The target is a Roadblock/LAMTOR2 domain-containing protein from unclassified Candidatus Altiarchaeales, possibly a single domain of it.

Target sequence: MKLGNARGMEEHEEEKAKKKAHISKKQSFENLLRNLEISVKGIRGLAIITKNGLPVAVKLPRDVDIETFSGMSAAMYGAAETTMMELRGGHMYWVYTETEDCTLVVIDAGPSALLVSLVRSGANIGLVLMRLKIAANEVKNLIG

Starting minibinder: MSDEEAKKELREAKGIIKLVAMLPEDGDDVSDKLKEYAKEQKKRAQEIIKEYGGKPEIYKDYLS

Here is the predicted structure of the unmutated complex.
Amino acid sequence: MKLGNARGMEEHEEEKAKKKAHISKKQSFENLLRNLEISVKGIRGLAIITKNGLPVAVKLPRDVDIETFSGMSAAMYGAAETTMMELRGGHMYWVYTETEDCTLVVIDAGPSALLVSLVRSGANIGLVLMRLKIAANEVKNLIG
Amino acid sequence: MSDEEAKKELREAKGIIKLVAMLPEDGDDVSDKLKEYAKEQKKRAQEIIKEYGGKPEIYKDYLS
Repeated sequence: MKLGNARGMEEHEEEKAKKKAHISKKQSFENLLRNLEISVKGIRGLAIITKNGLPVAVKLPRDVDIETFSGMSAAMYGAAETTMMELRGGHMYWVYTETEDCTLVVIDAGPSALLVSLVRSGANIGLVLMRLKIAANEVKNLIG
Repeated sequence: MSDEEAKKELREAKGIIKLVAMLPEDGDDVSDKLKEYAKEQKKRAQEIIKEYGGKPEIYKDYLS
């Protein structure tokens, strides 16, 4: 009679591998946004959106309308991108707009996606932009 | 439409299709809109491929 312990351990490890293989890219996006919000001072909101303005993953204040925010952010990026194409300005990396209270940043995250951040006034915007560029490249790589 | 515009649309379409393929089958309103958009992007990509049938360099990366 063979002992079941070795086979039970093999089946347990195989089940763990199968469950880990089903982790969705959406969960990876949510983890990316969570880590970014924690590690970068001044971030008040984050979103990954499609270039036509559909939300993919969001960490936004509860009073923000996700669909309106996503659509308007994509529209702003698209208008800026079109402008730079007409001026033959090369590949656009980001656009942002600043008010007394905040800065909204929209960054290219590959052919299909944008990374969007709402940043409070007084944040180190140079550091925030540097970190957002790195995160946008991670989004691009996750989509493939 | 220019060759570069076609390539850009195809890259976007492929990215949207890849993104949606990894979403859970459980639908909320947002996931349903993304899935519908992916269907539209697939249809648009097929139209571009038909238009550029003599220039496979335009669409080969989409099909790969």

All structures and binding changes here were computed, not measured.

## Trial 1: Tyr37→Trp

Tyr37, in the binder's second helix, lay against the target's Asn52 and Leu54. The model predicted greatly impaired binding for Tyr37→Trp, and it was dropped. No reliable complex emerged, perhaps because the larger ring did not fit against this target loop.

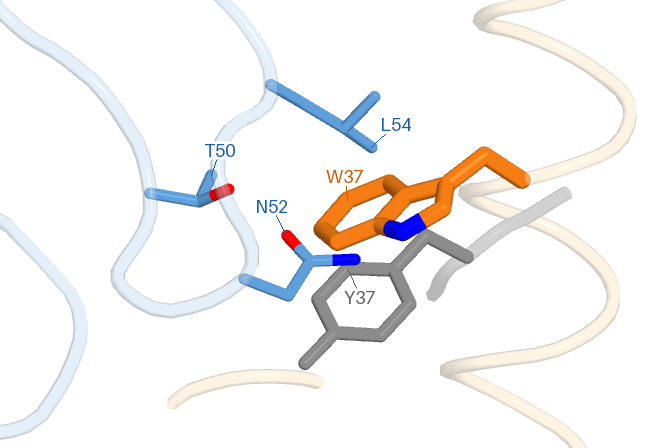
Tyr37→Trp overlaid on the earlier pose near Thr50, Asn52 and Leu54, with the old side chain gray, the new one orange and target residues blue. These views use one predicted model apiece and draw its polar contacts as dashes; the text follows the consensus of the predictions, so the two can differ.

## Trial 2: Lys18→Gln and Lys33→Met

The binder's Lys18, in the first helix, hydrogen-bonded to the backbone of target Gly144. Its Lys33, in the second, touched target Leu54 and formed a salt bridge with Glu67. Predicted binding strength for this variant fell far below the starting design's. It could not be placed with confidence. Both replacements removed a positive charge, but their effects were inseparable here.

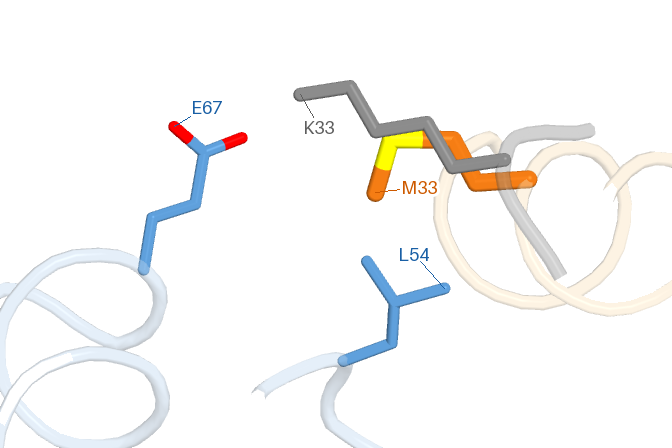
Lys33→Met near target Leu54 and Glu67.

## Trial 3: Leu23→Trp

Leu23, late in the binder's first helix, had no consistent contact with the target. The computed verdict on Leu23→Trp was sharply reduced binding. The binding mode became uncertain. Lost contacts could not explain this, though tryptophan may have crowded the interface edge.

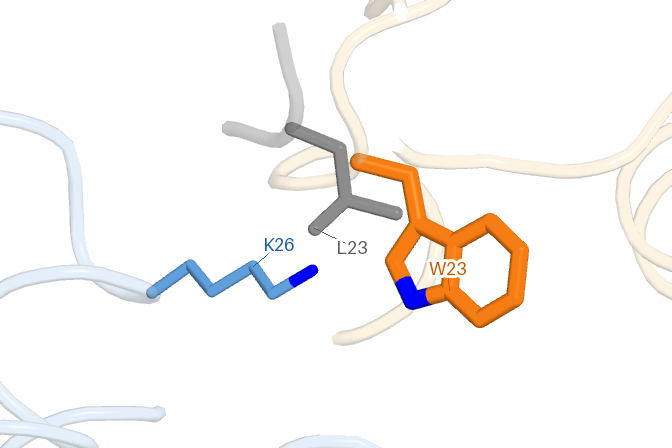
Leu23→Trp overlaid on the earlier pose near target Lys26.

## Trial 4: Lys33→Met

This trial changed only the binder's Lys33, the partner of target Leu54 and Glu67. By prediction, Lys33→Met severely impaired binding. It gave no dependable pose, so this replacement alone could have accounted for trial 2. Methionine offers a similar nonpolar stalk without the charge, suggesting that the salt bridge mattered.

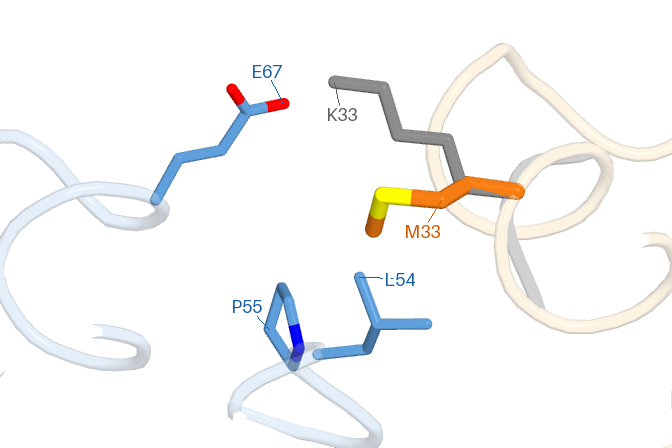
Lys33→Met overlaid on the earlier pose near target Leu54, Pro55 and Glu67.

## Trial 5: Ile16→Asn

Ile16, in the binder's first helix, rested on target Thr50 and Ser112. The Ile16→Asn variant was predicted to bind better and became the running best. Asparagine only grazed those residues, so added contact did not explain the gain. A polar amide may have suited their hydroxyl groups better than a branched hydrocarbon did.

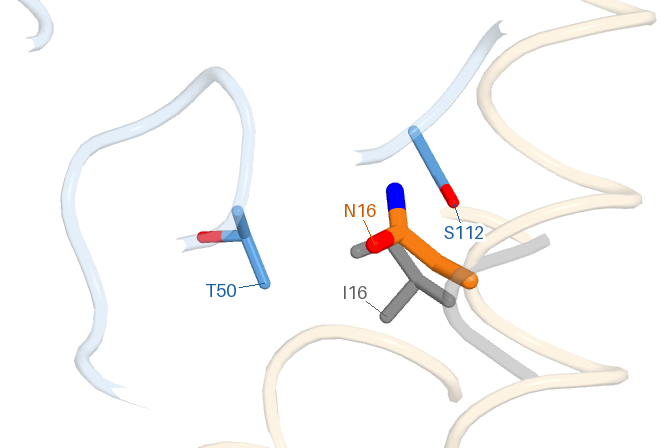
Ile16→Asn near target Thr50 and Ser112.

## Trial 6: Leu23→Asn and Tyr37→Thr

The binder's Leu23 had no lasting target partner, while its Tyr37 covered target Asn52 and Leu54. Modelled binding under these replacements was heavily impaired, and both were discarded. No convincing complex formed. Threonine probably lacked the ring's reach, although the change at 23 could also have contributed.

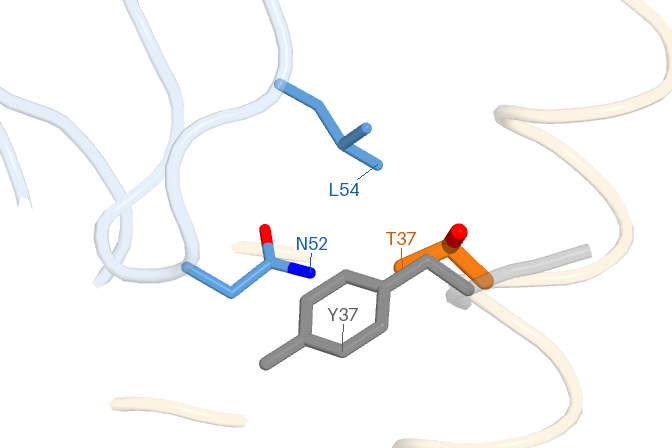
Tyr37→Thr overlaid on the earlier pose near target Asn52 and Leu54.

## Trial 7: Leu19→Asp and Leu34→Glu

The binder's Leu19, in the first helix, nestled against target Phe29, Val56 and Ile143. Its Leu34, in the second, met target Leu54 and Val56. Model output for the pair showed much weaker binding. The variant had no reliable pose. Either replacement would put a carboxylate against nonpolar side chains, shedding water with no compensating partner.

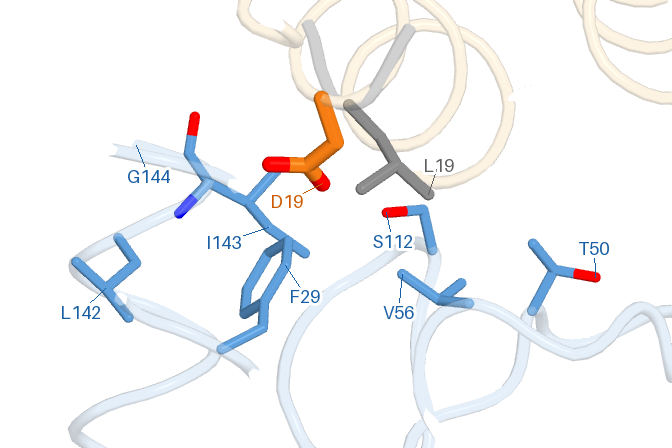
Leu19→Asp overlaid on the earlier pose near target Phe29, Val56, Ile143 and their neighbours.

## Trial 8: Met22→Phe

In the running best, the binder's first-helix Met22 touched target Lys25, Phe29, Leu142 and Ile143. Expected binding strength with Met22→Phe was far lower. The model could not settle on a complex. A rigid ring may have been unable to fit where flexible methionine had.

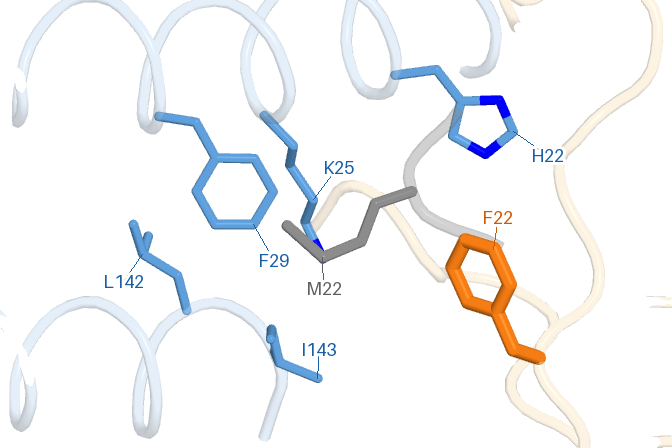
Met22→Phe overlaid on the earlier pose near target Lys25, Phe29, Leu142 and Ile143.

## Trial 9: Lys18→Asn and Tyr37→Trp

The binder's Lys18 bonded to the backbone of target Gly144, and its Tyr37 leaned on target Asn52 and Leu54. The predicted verdict was greatly reduced binding. Placement was again uncertain. Tyr37→Trp had done as much alone, so this revealed little about Lys18.

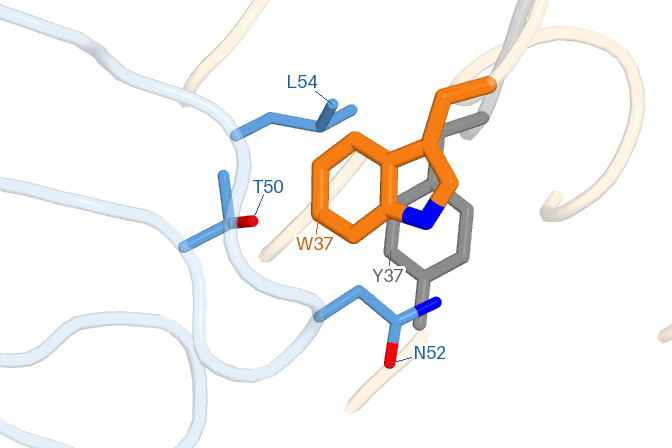
Tyr37→Trp near target Thr50, Asn52 and Leu54.

## Trial 10: Asn16→His

The binder's Asn16 lightly brushed target Thr50 and Ser112. In the model, Asn16→His weakened binding substantially. Histidine pressed more fully on both residues, and binder Lys33 gained contact with target Leu54. However, binder Arg11 lost target Pro111, and binder Tyr37 lost Leu54. The ring may have filled this spot at the cost of the fit on either side.

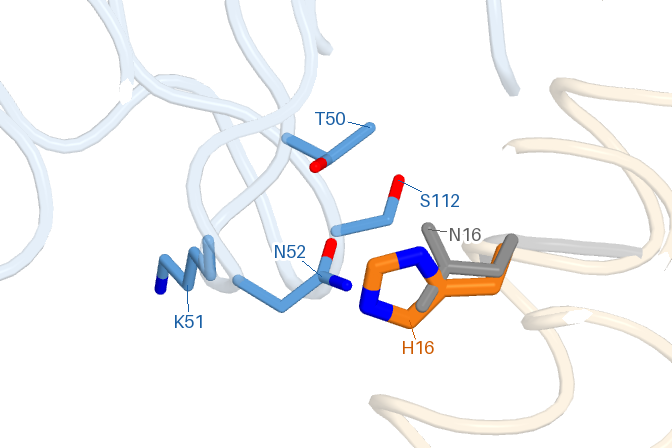
Asn16→His near target Thr50, Lys51, Asn52 and Ser112.

## Trial 11: Met22→Asp and Gly53→Lys

The binder's Met22 lay against target Lys25, Phe29, Leu142 and Ile143, while its Gly53 sat in a loop without steady target contact. The variant was computed to bind better, and both replacements joined Asn16 in the running best. Asp22 gave up the hydrophobic partners but stayed against target Lys25 and hydrogen-bonded to its backbone. Binder Lys53 found no partner. An acid beside a lysine was a plausible source of the gain, but neither replacement was tested alone.

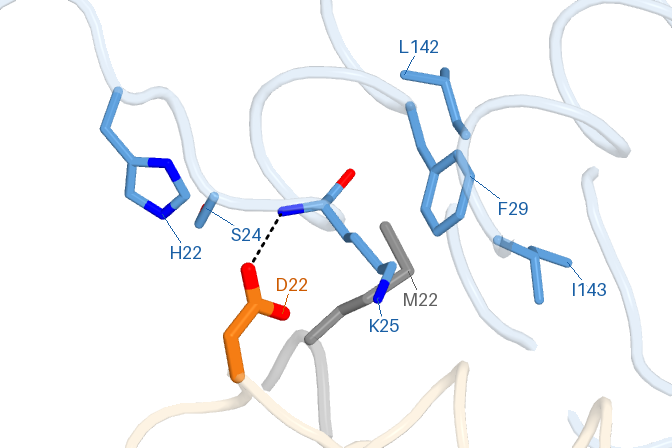
Met22→Asp near target Lys25, Phe29, Leu142 and Ile143.

## Trial 12: Asn16→Met and Leu34→Met

The binder's Asn16 skimmed target Thr50 and Ser112, and its Leu34 sat on target Leu54 and Val56. Predicted binding with the two methionines was severely impaired. No trustworthy pose resulted. Extra length at 16 or the loss of leucine's branched shape at 34 could have been responsible.

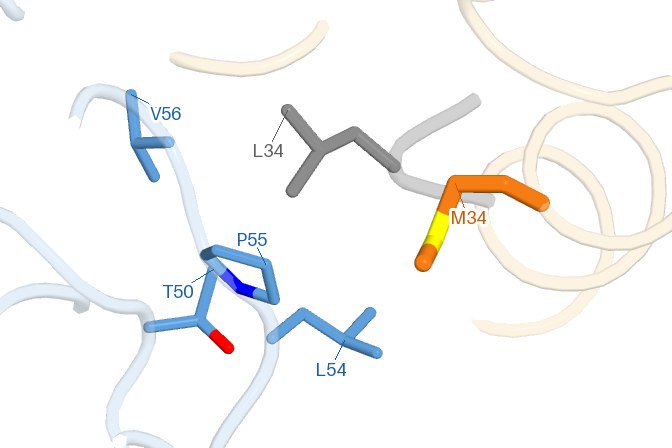
Leu34→Met overlaid on the earlier pose near target Thr50, Leu54, Pro55 and Val56.

## Trial 13: Asp61→Glu

Asp61, in the binder's third helix, made no regular target contact. The model returned essentially unaltered binding for Asp61→Glu, and the running best stayed as it was. Glutamate also stayed clear of the target and kept the same charge, which probably explained the result.

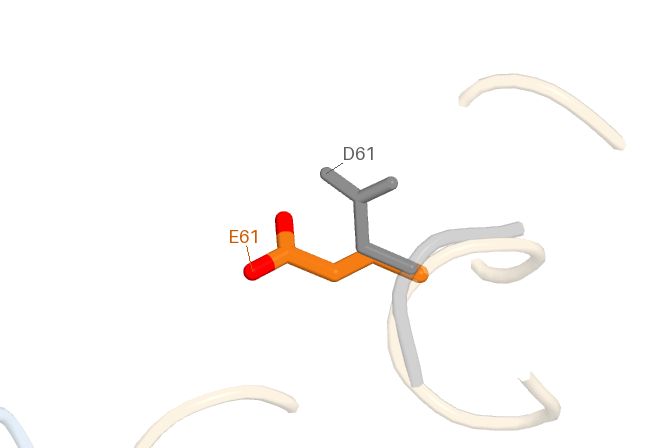
Asp61→Glu, with no target residue close enough to draw.

## Trial 14: Asn16→Ala and Tyr37→Arg

The binder's Asn16 just reached target Thr50 and Ser112, while its Tyr37 rested on target Asn52 and Leu54. Computed binding strength was far below that of the running best. Arg37 kept both partners and added a hydrogen bond to Asn52, while Ala16 only grazed Ser112. The binder's Gly15 backbone bonded to target Ser112, but its Glu12 left Pro111 and approached the like-charged Glu81, and its Asp22 lost packing against Lys25. The first helix may have shifted unfavorably, through either replacement.

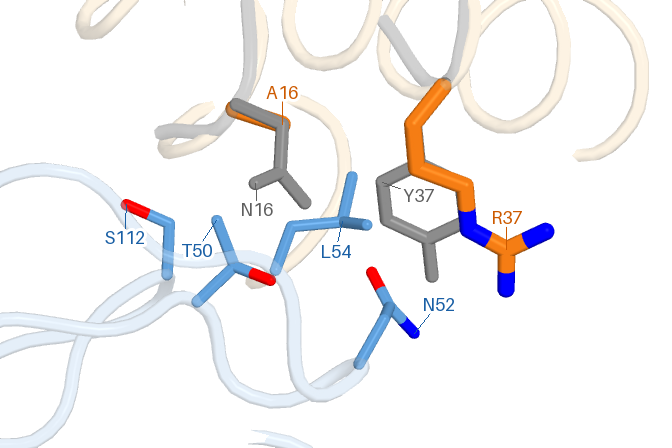
Tyr37→Arg and Asn16→Ala near target Thr50, Asn52, Leu54 and Ser112.

## Trial 15: Asp22→Tyr

The binder's Asp22 touched target Lys25 and hydrogen-bonded to its backbone. The modelled verdict on Asp22→Tyr was a steep loss of binding. As with phenylalanine here, no credible complex appeared, suggesting that the site accommodated aromatic rings poorly.

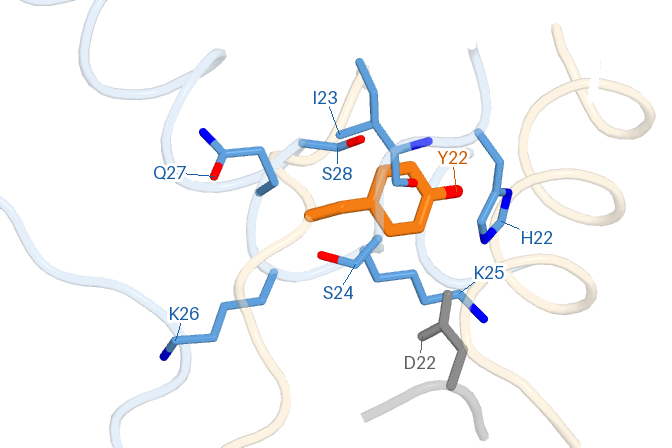
Asp22→Tyr overlaid on the earlier pose near the target stretch from His22 to Ser28.

## Trial 16: Asn16→Ser

The binder's Asn16 made only glancing contact with target Thr50 and Ser112. Asn16→Ser was predicted to impair binding greatly. Serine just reached Ser112, while the binder's Gly15 backbone bonded to that residue and its Glu12 met target Lys51. These added contacts did not explain the loss. Given the isoleucine and histidine results, the site seemed to favor asparagine's particular size as well as its polarity.

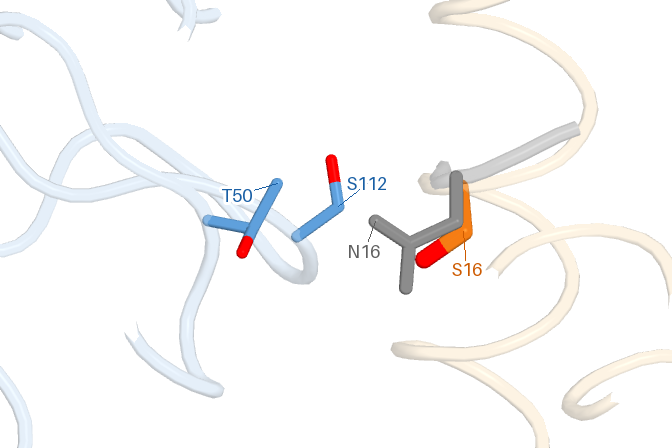
Asn16→Ser near target Thr50 and Ser112.

## Trial 17: Pro24→Leu

Pro24, near the end of the binder's first helix, had no persistent target contact. The Pro24→Leu variant bound better in the model and became the running best. Leucine had no target partner either, but binder Leu23 now packed against target Lys25. Binder Lys18 moved its hydrogen bond from the backbone of target Gly144 to that of Ile143, and came near the like-charged Lys25. Binder Asp29 left the like-charged target Glu67, and binder Leu34 lost target Val56. Removing proline's backbone constraint may have let the helix end seat better.

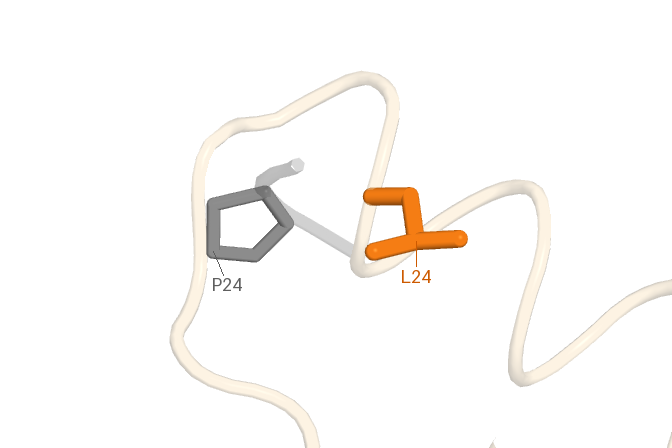
Pro24→Leu, with no target residue close enough to draw.

## Trial 18: Asp28→Ser and Tyr37→Ala

The binder's loop residue Asp28 hydrogen-bonded to target Ser24 and the backbone of Lys25 and Lys26, and also lay against Lys26. Its Tyr37 covered target Asn52 and Leu54. Expected binding under these replacements was strongly impaired. Ser28 kept only the bond to the Lys26 backbone, and Ala37 scarcely reached its partners. Binder Glu12 also left target Pro111 and Ser112 and neared Glu81. Losing the carboxylate's hydrogen bonds, the ring's packing, or both probably loosened the interface.

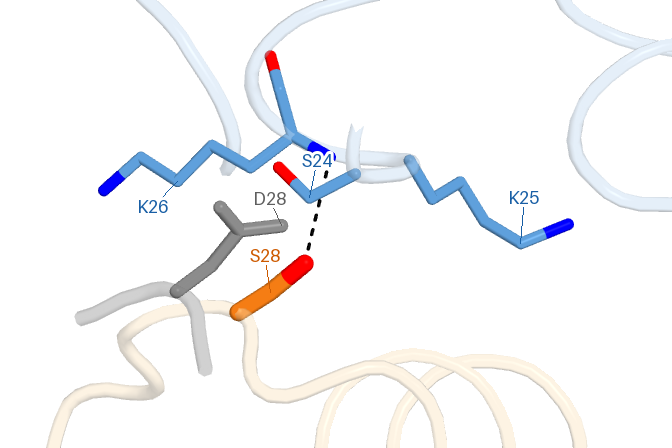
Asp28→Ser near target Ser24, Lys25 and Lys26.

## Trial 19: Leu19→Phe

The binder's Leu19 occupied the nonpolar patch formed by target Phe29, Val56 and Ile143. Model output for Leu19→Phe indicated much poorer binding. Phenylalanine kept those partners and reached target Ser112, while binder Asn16 bonded to Ser112 and binder Tyr37 met target Thr50. However, the binder's Lys8 lost its salt bridge with target Glu81, and its Arg11 and Glu12 left target Pro111. The larger ring may have levered the start of the helix away.

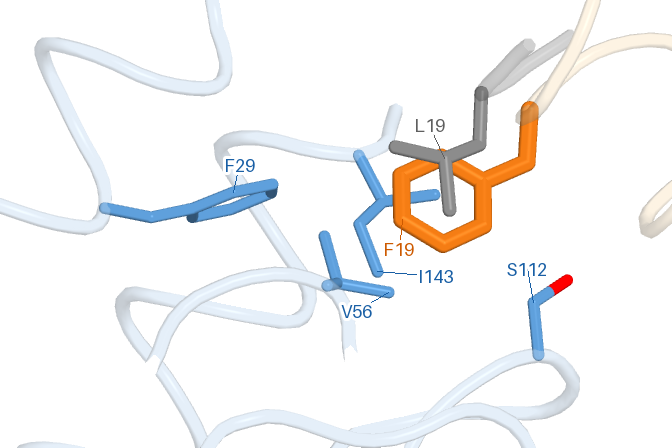
Leu19→Phe near target Phe29, Val56, Ser112 and Ile143.

## The final design

The best design came from trial 17 and carried Ile16→Asn, Met22→Asp, Pro24→Leu and Gly53→Lys. It was predicted to bind far better than the starting design, with a confidently modelled interface.

Final sequence: MSDEEAKKELREAKGNIKLVADLLEDGDDVSDKLKEYAKEQKKRAQEIIKEYKGKPEIYKDYLS

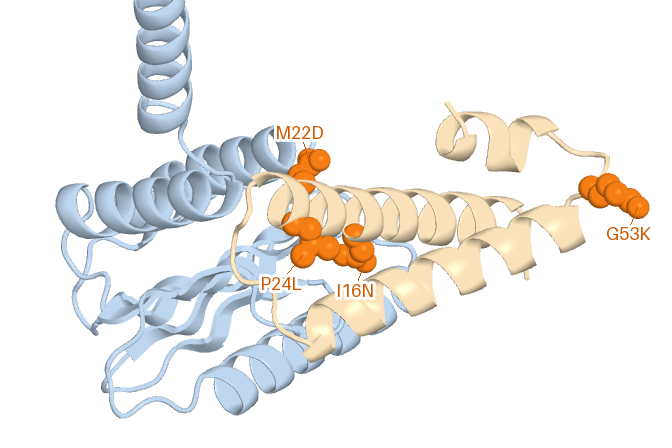
The final complex, with the target pale blue, the binder pale orange and side chains that differ from the start as orange spheres.

## What the target wants

The predictions favored a closely sized hydrophobic center. Binder Leu19 suited target Phe29, Val56 and Ile143, while binder Leu34 and Tyr37 covered target Leu54, with Tyr37 also meeting Asn52. Every variant that altered these positions had much weaker predicted binding, though only Leu19→Phe and Tyr37→Trp were tested alone.

Around that center, the predictions favored complementary polar groups. Binder Lys33 appeared to need its charge opposite target Glu67. Binder Asp22, Asp26 and Asp28 engaged the target's Ser24–Lys26 stretch, with Asp22 forming a salt bridge to Lys25 in the final model. Asparagine was the best residue tried at binder position 16, beside target Thr50 and Ser112, and leucine was preferred over proline at 24. The binder's Lys8 paired with target Glu81, its Arg11 and Glu12 rested on Pro111, and its Lys18 bonded to the Ile143 backbone, though none was changed alone.

The predictions argued against larger aromatic side chains at binder positions 19, 22, 23 and 37, and probably against acids facing the hydrophobic center. They also disfavored variants that gained local contacts while pulling the first helix off target Pro111.